Client: The target is a UPF0033 domain-containing protein from Vibrio: MERLLDLRAERCPMALLLAKRYVTTLTVGEEAEVILSDESSFQDVERYFRLKNHLVISEKIDDGFRLKVVIQN

The starting antibody Fv is: VH: QVQLVQSGAEVKKPGASVKVSCKASGYNFLNSEIHWVRQAPGQGLEWMGRIIPAGGVTKYAPRLQDRVTMTRDTSTSTVYMELSSLRSEDTAVYYCARYYSSGLGYWGQGTTVTVSS VL: DVVMTQSPLSLPVTLGQPASISCKSSQSLLRGNRITYLNWFQQRPGQSPRRLIYEASRRASGVPDRFSGSGSGTDFTLKISRVEAEDVGVYYCMQSKQEPYTFGQGTRLEIK

The predicted pose of the binder on its target:
């Protein structure tokens, strides 16, 4: 099963919209990775996941930014 | 500088339990994924499981699932791995490692656990 | 589980000569047509593993450029362009695409 959402070709507002839509397909305890190239888009998506009280791990990587989200509700 | 410092060597008898600690520093502990990997003498590497410290969420290797427990103490930036019902084949060096950039990017120094009668 | 198979398991090499290690996975390590979850580690005698390569071909920070990784899908190679005495140790490939993470059997590199 692939739980990777690659948004490196996207920028906000589309990146955030796609990230919001994607996590609504997940249930409590499911995990996913989101990859972004744009720092502003990364910050917006990270902020959204944290606002929704999911577990979020974030890091800068060589090709952009990585988020790992664990659905909590 | 990312650093993972593990507790000292342990000698245990069969049937006992062991709890190994891994103290993290040099990065945001709550923004991490800590894995445990062991290596029996002269053997390869075996993944044991991982914990996400922020929520205490764990996953364990199926072969160890009934004997391994991982916990954390966020106030001391420390994770713990406890292995119960020890057997001689559990003799190994136990490593903690931090997930970073698509894999296990940083490793502790290892903790030798010897199980003998 | 994803099975990782290394060859050779023993690799004697003359100082200054190249070395090549193969790793094959039982399924593709490519996720989302974007990221290949293949890592290479070096374990020197008496030390913890040290990551050399991630994403099949990306060199980790502080790793000499004589180390390179290549391959895709299921077939991967680690190369050392000129072996030095400090390169003695065991080399492991590992997949991080899915849990449980799995390692190859290891390749012991020795100077002959």
């Amino acid at each position: 099963m692939e739980r990777l959402l690659d948004l490196r070709a996207e920028r906000c507002p589309m990146a955030l919209l796609l990230a919001k839509r994607y996590v609504t397909t997940l249930t409590v305890g499911e995990e996913a990775e989101v990859i972004l190239s744009d720092e502003s888009s990364f910050q917006d998506v990270e902020r959204y996941f944290r606002l929704k009280n999911h577990l979020v791990i974030s890091e800068k990587i060589d090709d952009g930014f990585r988020l790992k989200v664990v659905i909590q509700n | 500088q990312v650093q993972l410092v593990q507790s000292g060597a342990e000698v245990k008898k069969p049937g006992a339990s062991v709890k190994v600690s891994c103290k993290a520093s040099g990065y945001n502990f709550l923004n991490s994924e800590i894995h445990w990997v062991r290596q029996a003498p002269g053997q390869g590497l075996e993944w044991m499981g991982r914990i996400i410290p922020a929520g205490g969420v764990t996953k364990y290797a199926p072969r160890l699932q009934d004997r391994v427990t991982m916990t954390r103490d966020t106030s001391t930036s420390t994770v713990y791995m406890e292995l119960s019902s020890l057997r001689s084949e559990d003799t190994a060096v136990y490593y903690c490692a931090r997930y970073y950039s698509s894999g296990l990017g940083y490793w502790g120094q290892g903790t030798t656990v010897t199980v003998s009668s | 589980d994803v099975v990782m198979t290394q060859s050779p398991l023993s690799l004697p090499v003359t100082l200054g000569q190249p070395a090549s290690i193969s790793c094959k996975s039982s399924q593709s390590l490519l996720r989302g047509n974007r990221i290949t979850y293949l890592n290479w580690f070096q374990q020197r005698p008496g030390q913890s593993p040290r990551r050399l390569i991630y994403e099949a071909s990306r060199r980790a920070s502080g790793v000499p450029d004589r180390f390179s990784g290549s391959g895709s899908g299921t077939d991967f190679t680690l190369k050392i362009s000129r072996v030095e005495a400090e390169d003695v140790g065991v080399y492991y490939c590992m997949q991080s695409k899915q849990e449980p993470y799995t390692f190859g059997q290891g390749t012991r590199l020795e100077i002959k």

Consultant: All structures and effects of sequence changes here are inferred from predictions, not measured.

Client: Numbering each chain sequentially, the first step is heavy Gly55→Tyr. Does it weaken or strengthen association with the target?

Consultant: It strengthens it, in the prediction. Glycine at this CDR-H2 position only grazes target Leu55. Tyrosine lies against target Leu55, Val56 and Ile57 and hydrogen-bonds to the Val56 backbone, so covering this hydrophobic strand probably explains the gain. Elsewhere, heavy Tyr99 and Tyr100 gain hydrogen bonds, while heavy Val57 leaves target Leu55 and light Tyr54 loses its bond to target Asp62. This variant becomes the baseline.

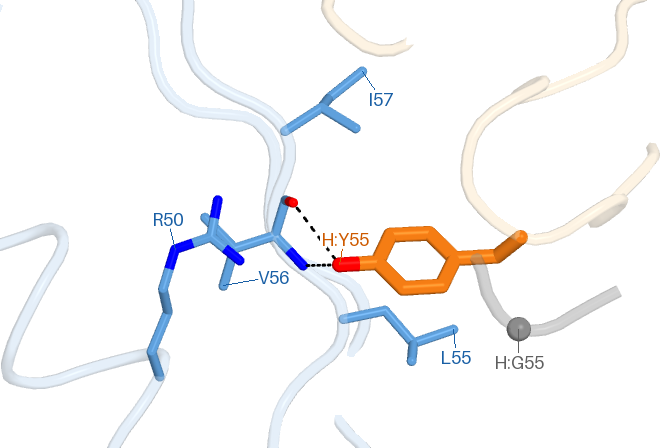
Heavy Gly55→Tyr beside target Leu55, Val56 and Ile57, with the old side chain gray, the new one orange and target residues blue. The close-ups each come from a single predicted structure, whose polar contacts are dashed; the description keeps to bonds found in a majority of the models.

Client: Would you expect light Glu99→Lys to help the binder engage?

Consultant: No, predicted engagement seems unaffected. In CDR-L3, the glutamate sits near the like charge of target Glu2. Lysine makes a salt bridge there but approaches target Lys68, apparently trading one repulsion for another. The baseline stays.

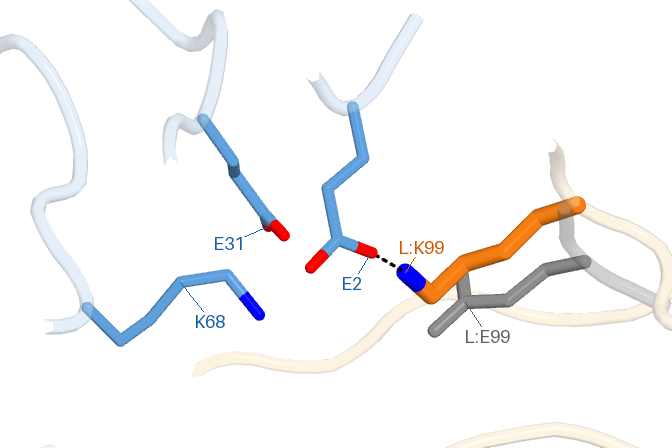
Light Glu99→Lys with target Glu2, Glu31 and Lys68.

Client: Does heavy Asn31→Asp strengthen binding?

Consultant: No, predicted binding gets much weaker. The CDR-H1 asparagine hydrogen-bonds to the backbone of target Ser58 and rests against Ser58 and Glu59, whereas aspartate hardly reaches that strand. It lacks the amide's hydrogen-bond donor and brings a negative charge near target Glu59, and either could hurt.

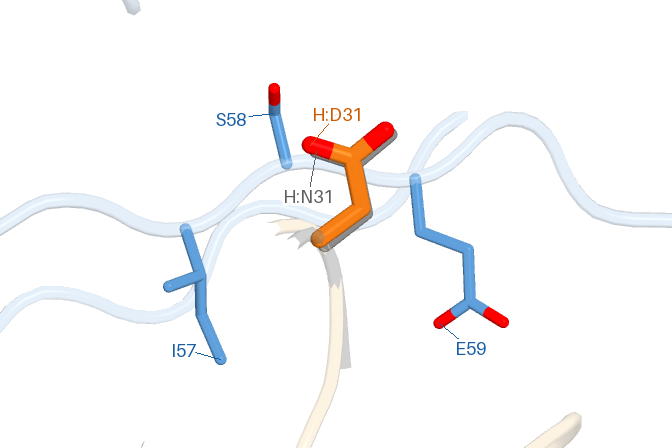
Heavy Asn31→Asp with target Ile57, Ser58 and Glu59.

Client: Any binding benefit from heavy Asn31→Tyr with light Arg31→Tyr?

Consultant: None. The pair is a large predicted liability. It replaces the asparagine that holds target Ser58, along with a CDR-L1 arginine that contacts target Glu2 and Leu4 and bonds to the Glu2 backbone. The variant cannot be placed reliably on the target, so its new contacts are unknown, as is each substitution's share of the loss.

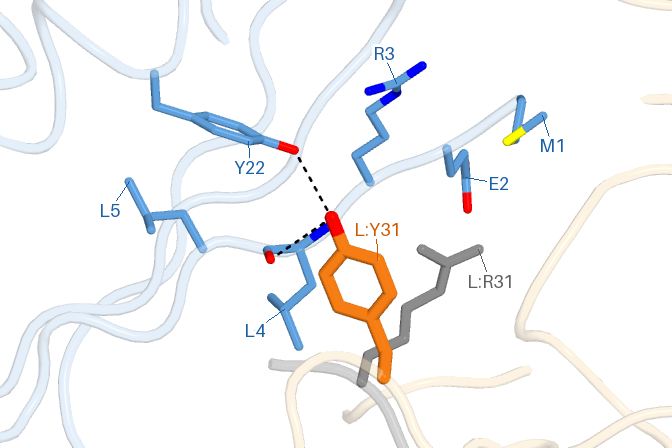
Light Arg31→Tyr with target residues including Glu2, Arg3 and Leu4.

Client: Would heavy Tyr99→Trp likely compromise the binder's hold?

Consultant: Unlikely; the modelled hold stays about the same. This CDR-H3 tyrosine hydrogen-bonds to target Glu33 and leans on target Arg66. Tryptophan only brushes them, and light Tyr37 also loses its bond to target Glu33. The contacts don't explain why this costs so little. The baseline keeps tyrosine.

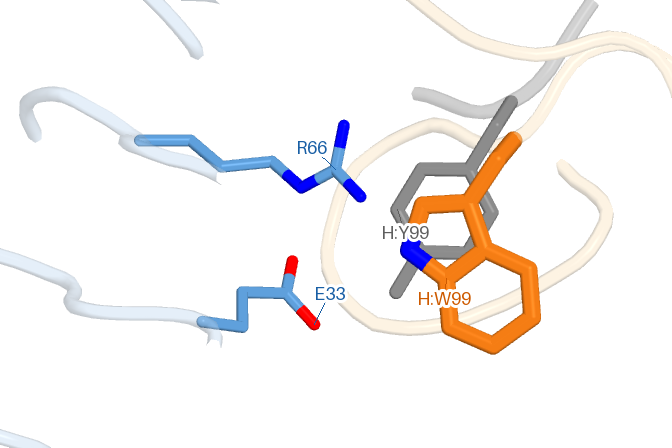
Heavy Tyr99→Trp with target Glu33 and Arg66.

Client: Does heavy Ser101→Phe weaken or strengthen the association?

Consultant: It is predicted to weaken it. The CDR-H3 serine skims target Ile61 and Asp62, while phenylalanine settles against target Ile35 and Ile61. Heavy Lys59 gains a salt bridge to target Glu31, but light Tyr54 loses a hydrogen bond to target Asp63. The bulky ring may shift the fit enough to outweigh its hydrophobic contacts.

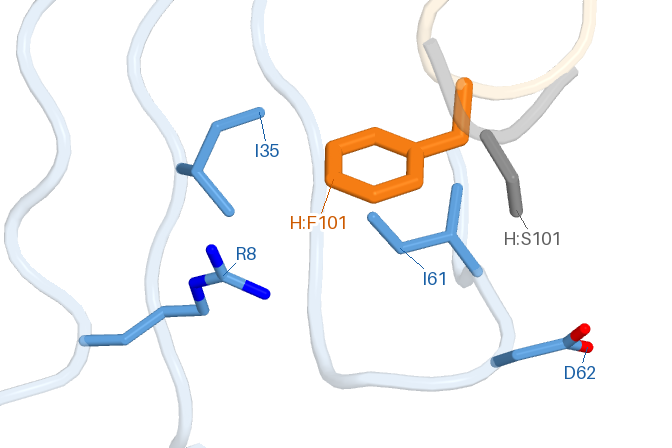
Heavy Ser101→Phe with target Ile35, Ile61 and Asp62.

Client: Would you expect heavy Tyr27→Asn with heavy Ile52→Val to help?

Consultant: No, I expect them to hinder engagement greatly. Position 27 in CDR-H1 gives up a faint contact with target Glu59, and heavy Asn31 stops resting on that residue too. In CDR-H2, valine still meets target Ile57, as isoleucine does. These small changes don't account for so large a loss, though the smaller side chains might support their loops less well.

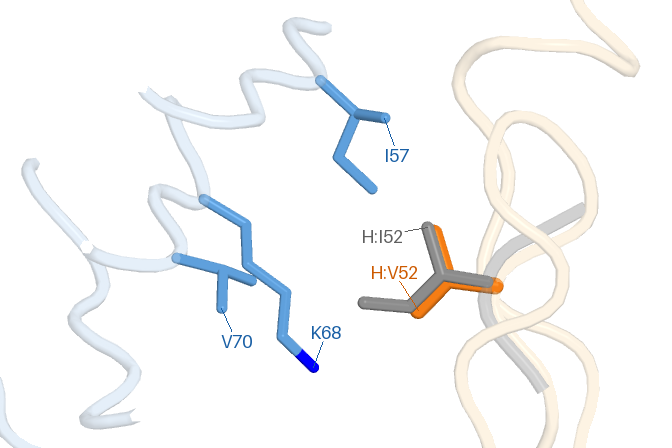
Heavy Ile52→Val with target Ile57, Lys68 and Val70.

Client: Does heavy Tyr55→Lys with heavy Tyr99→Phe strengthen binding?

Consultant: No, computed binding gets far weaker. Lysine keeps contact with target Leu55 but loses Val56, Ile57 and the backbone hydrogen bond. Phenylalanine stays against target Arg66 but has no hydroxyl to offer target Glu33. Since tryptophan also loses that bond without harm, I suspect position 55, although this step doesn't isolate it.

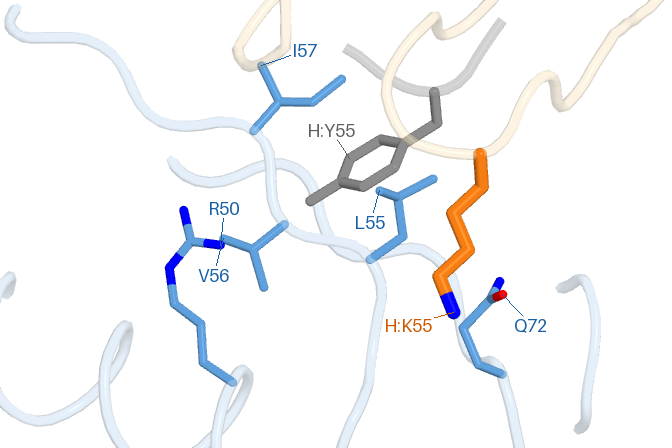
Heavy Tyr55→Lys with target Leu55, Val56 and Ile57.

Client: Any binding benefit from light Arg58→Lys?

Consultant: Yes, a predicted benefit. At this CDR-L2 position, both side chains form a salt bridge with target Asp63 and lie near the like charge of target Arg8, while only arginine also packs against Asp63. The smaller lysine may fit between those charges more comfortably, but the contacts show no clear cause. Light Lys58 joins the baseline.

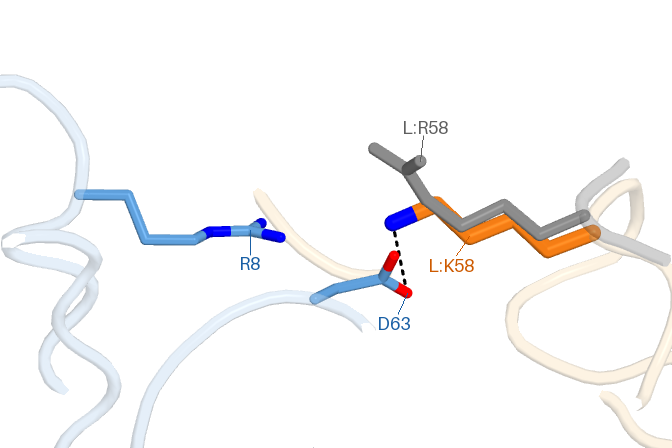
Light Arg58→Lys with target Arg8 and Asp63.

Client: Would heavy Glu33→Tyr likely compromise the hold?

Consultant: Yes, severely, according to the prediction. This CDR-H1 glutamate lies on target Ile57 and forms salt bridges with target Arg66 and Lys68. Tyrosine touches Ile57 and Lys68, but a neutral ring cannot replace the charge pairing, which is probably the main cost. Heavy Asn31 and Tyr55 also lose some packing.

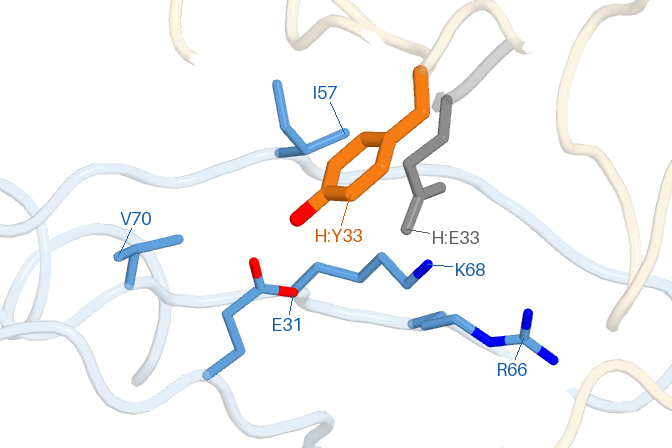
Heavy Glu33→Tyr with target Ile57, Arg66 and Lys68.

Client: Does heavy Tyr100→Gly with light Tyr54→Leu weaken or strengthen the association?

Consultant: It weakens the predicted association sharply. In the baseline, Tyr100 of CDR-H3 lies across target Glu59, Ile61 and Asp62, hydrogen-bonding to the backbone and side chain of Asp62. Light Tyr54, in the framework, bonds to target Asp63. Neither new side chain can hydrogen-bond, so the grip on this acidic loop may fail, but there is no trustworthy pose to confirm that.

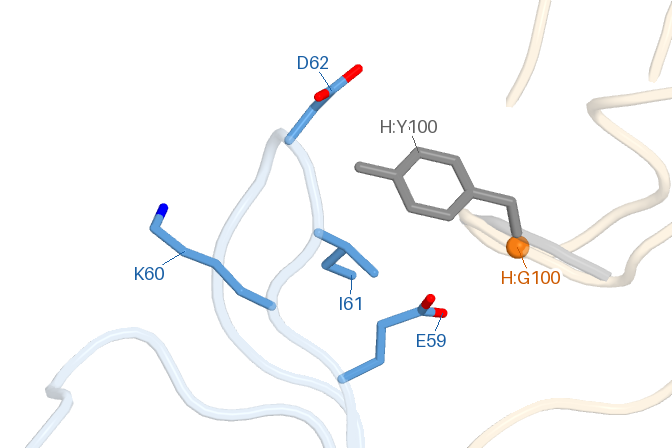
Heavy Tyr100→Gly, with the variant laid onto the earlier design's pose, beside target Glu59, Ile61 and Asp62.

Client: Would you expect heavy Tyr55→Asp with light Tyr37→Phe to help?

Consultant: No, the pair is predicted to hinder engagement badly. Aspartate seems a poor match for the hydrophobic strand that heavy Tyr55 covers. Light Tyr37, in CDR-L1, touches target Leu4 and bonds to target Glu33, and phenylalanine lacks its hydroxyl. The variant's placement is uncertain, so both explanations are inferences from the baseline.

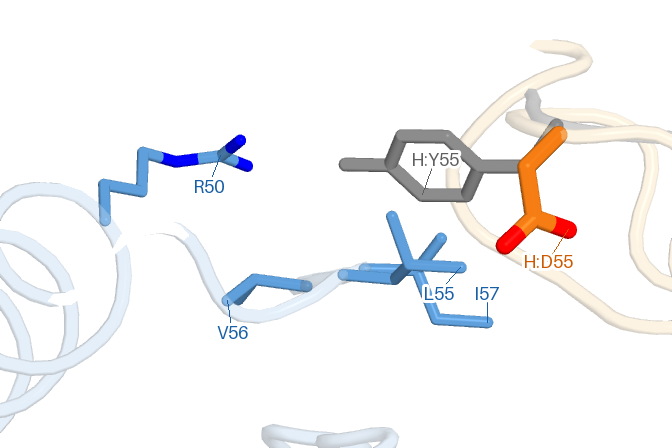
Heavy Tyr55→Asp, with the variant laid onto the earlier design's pose, beside target Leu55, Val56 and Ile57.

Client: Does heavy Tyr55→Gly with light Glu55→Phe strengthen binding?

Consultant: No, modelled binding gets much weaker. In CDR-L2, phenylalanine replaces a like charge near target Asp63 with a packing contact, which looks reasonable. Glycine, however, gives up the cover over target Leu55, Val56 and Ile57 and the backbone bond. Heavy Val57 picks up target Leu55, while heavy Glu33 slips off target Ile57. The phenylalanine's own effect remains unknown.

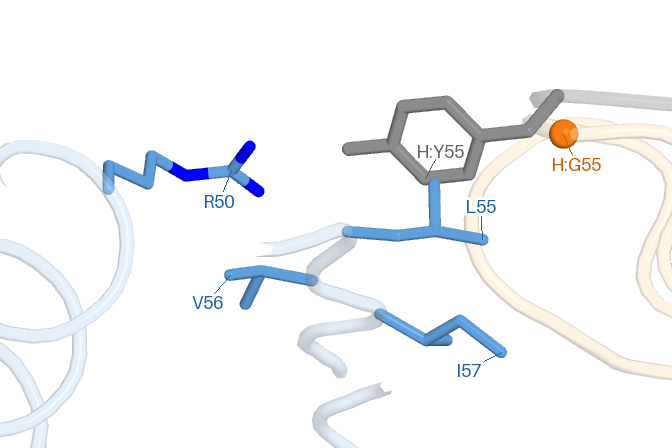
Heavy Tyr55→Gly with target Leu55, Val56 and Ile57.

Client: Any binding benefit from heavy Glu33→Asp?

Consultant: None. It's a major liability in the prediction. Aspartate keeps the salt bridge to target Lys68 but loses target Arg66 and Ile57. Heavy Ser32 gains a hydrogen bond to target Glu59, and light Tyr54 loses its bond to target Asp63. Taken with the tyrosine variant, this suggests that the position needs glutamate's reach as well as its charge.

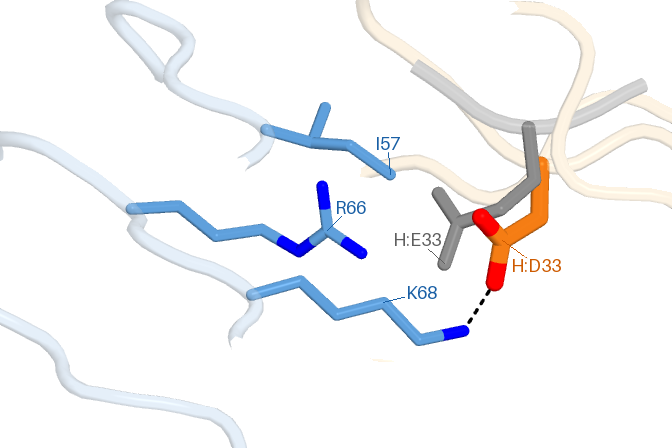
Heavy Glu33→Asp with target Ile57, Arg66 and Lys68.

Client: Would heavy Tyr55→Gly alone likely compromise the hold?

Consultant: Yes, the computed hold loosens greatly. The strand packing and the bond to target Val56 disappear, leaving a glancing contact with target Leu55. Heavy Asn31 also loses target Glu59, and heavy Tyr100 loses its packing and backbone bond at target Asp62. The ring at position 55 therefore seems to help seat the other heavy-chain loops.

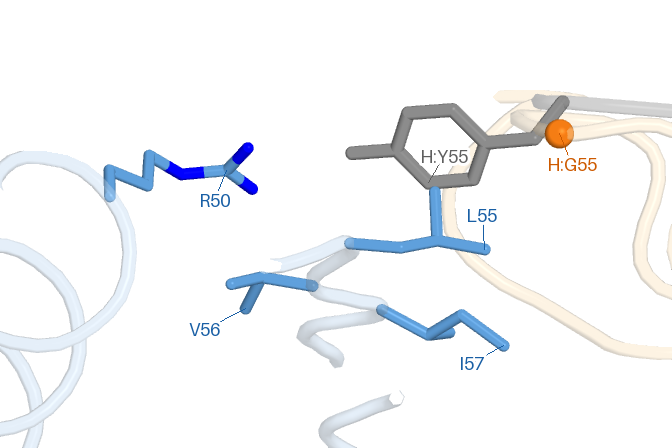
Heavy Tyr55→Gly beside target Arg50, Leu55, Val56 and Ile57.

Client: Does heavy Ala54→Glu with heavy Tyr100→Gly weaken or strengthen the association?

Consultant: It weakens it by a wide margin, as modelled. The CDR-H2 alanine just reaches target Ile57, a hydrophobic neighbour unlikely to welcome glutamate, and glycine removes the ring spanning target Glu59, Ile61 and Asp62. No dependable pose emerges. Both steps containing Gly100 end this way, which casts suspicion on it without isolating it.

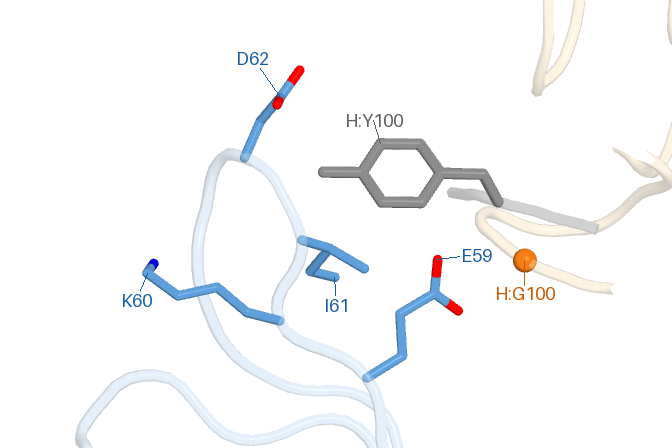
Heavy Tyr100→Gly with target Glu59, Lys60, Ile61 and Asp62.

Client: Would you expect heavy Tyr100→Lys to help?

Consultant: No, I expect it to hinder engagement severely. A positive charge might seem suited to this acidic stretch, but lysine retains only the contact with target Glu59, losing Ile61 and the bonds to Asp62. Heavy Asn31 also lets go of target Ser58 and Glu59. Tyrosine's shape and hydrogen bonding apparently matter more here than an opposite charge.

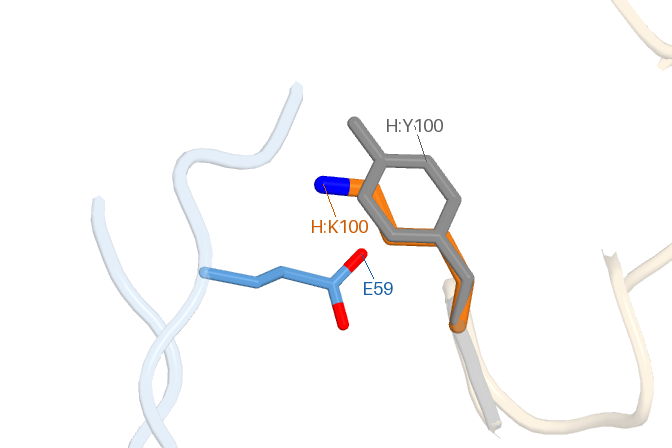
Heavy Tyr100→Lys, with the old binder laid onto the new pose, beside target Glu59.

Client: Does light Leu30→Glu with light Lys97→Gln strengthen binding?

Consultant: Yes, it strengthens predicted binding. Position 30 in CDR-L1 has no stable target contact before or after. Position 97 in CDR-L3 goes from none to a faint touch on target Glu2, and light Arg31 loses its packing on target Leu4. These contacts don't explain the gain. Loop shape or the more negative charge might, but neither substitution can be credited alone. Both enter the baseline.

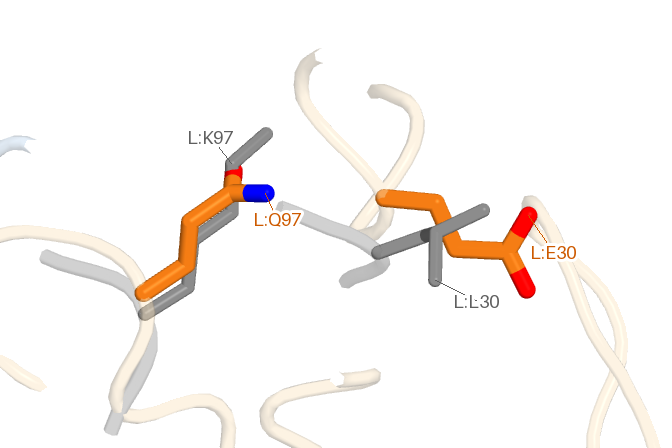
Light Leu30→Glu and Lys97→Gln, with no target residue close enough to be drawn.

Client: Which design comes out best overall?

Consultant: The one carrying heavy Gly55→Tyr and light Leu30→Glu, Arg58→Lys and Lys97→Gln. It is predicted to bind far better than the start, with a confidently modelled interface. Its sequence is: VH: QVQLVQSGAEVKKPGASVKVSCKASGYNFLNSEIHWVRQAPGQGLEWMGRIIPAYGVTKYAPRLQDRVTMTRDTSTSTVYMELSSLRSEDTAVYYCARYYSSGLGYWGQGTTVTVSS VL: DVVMTQSPLSLPVTLGQPASISCKSSQSLERGNRITYLNWFQQRPGQSPRRLIYEASKRASGVPDRFSGSGSGTDFTLKISRVEAEDVGVYYCMQSQQEPYTFGQGTRLEIK

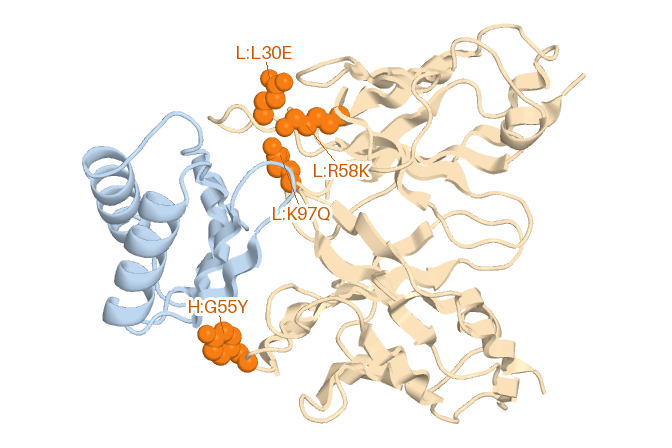
The whole final complex, with the target pale blue, the binder pale orange and side chains that differ from the start as orange spheres.

Client: What does this target want from a binder?

Consultant: The predictions favor a heavy chain that follows the target's strand and loop from Leu55 to Asp62. That means tyrosine at heavy 55 to cover the hydrophobic stretch and bond to its backbone, a neutral asparagine at heavy 31 against target Ser58 and Glu59, and tyrosine at heavy 100 for target Ile61 and Asp62. At heavy 33, they favor glutamate, long enough to pair with both target Arg66 and Lys68.

On the light chain, they prefer lysine to arginine at 58, which holds target Asp63 alongside light Tyr54. They also favor light Glu30 and Gln97 together, for unclear reasons. Light Ile35 and Tyr37 cover target Leu4, though neither is tested alone. Tryptophan at heavy 99 and lysine at light 99 are tolerated without gain.

They argue against stripping the ring from heavy 55, putting aspartate at heavy 31 or lysine at heavy 100, shortening or neutralizing heavy Glu33, and placing phenylalanine at heavy 101. Across these predictions, a suitable charge or an extra contact is seldom enough unless the side chain also has the length, shape and hydrogen bonding that its site calls for.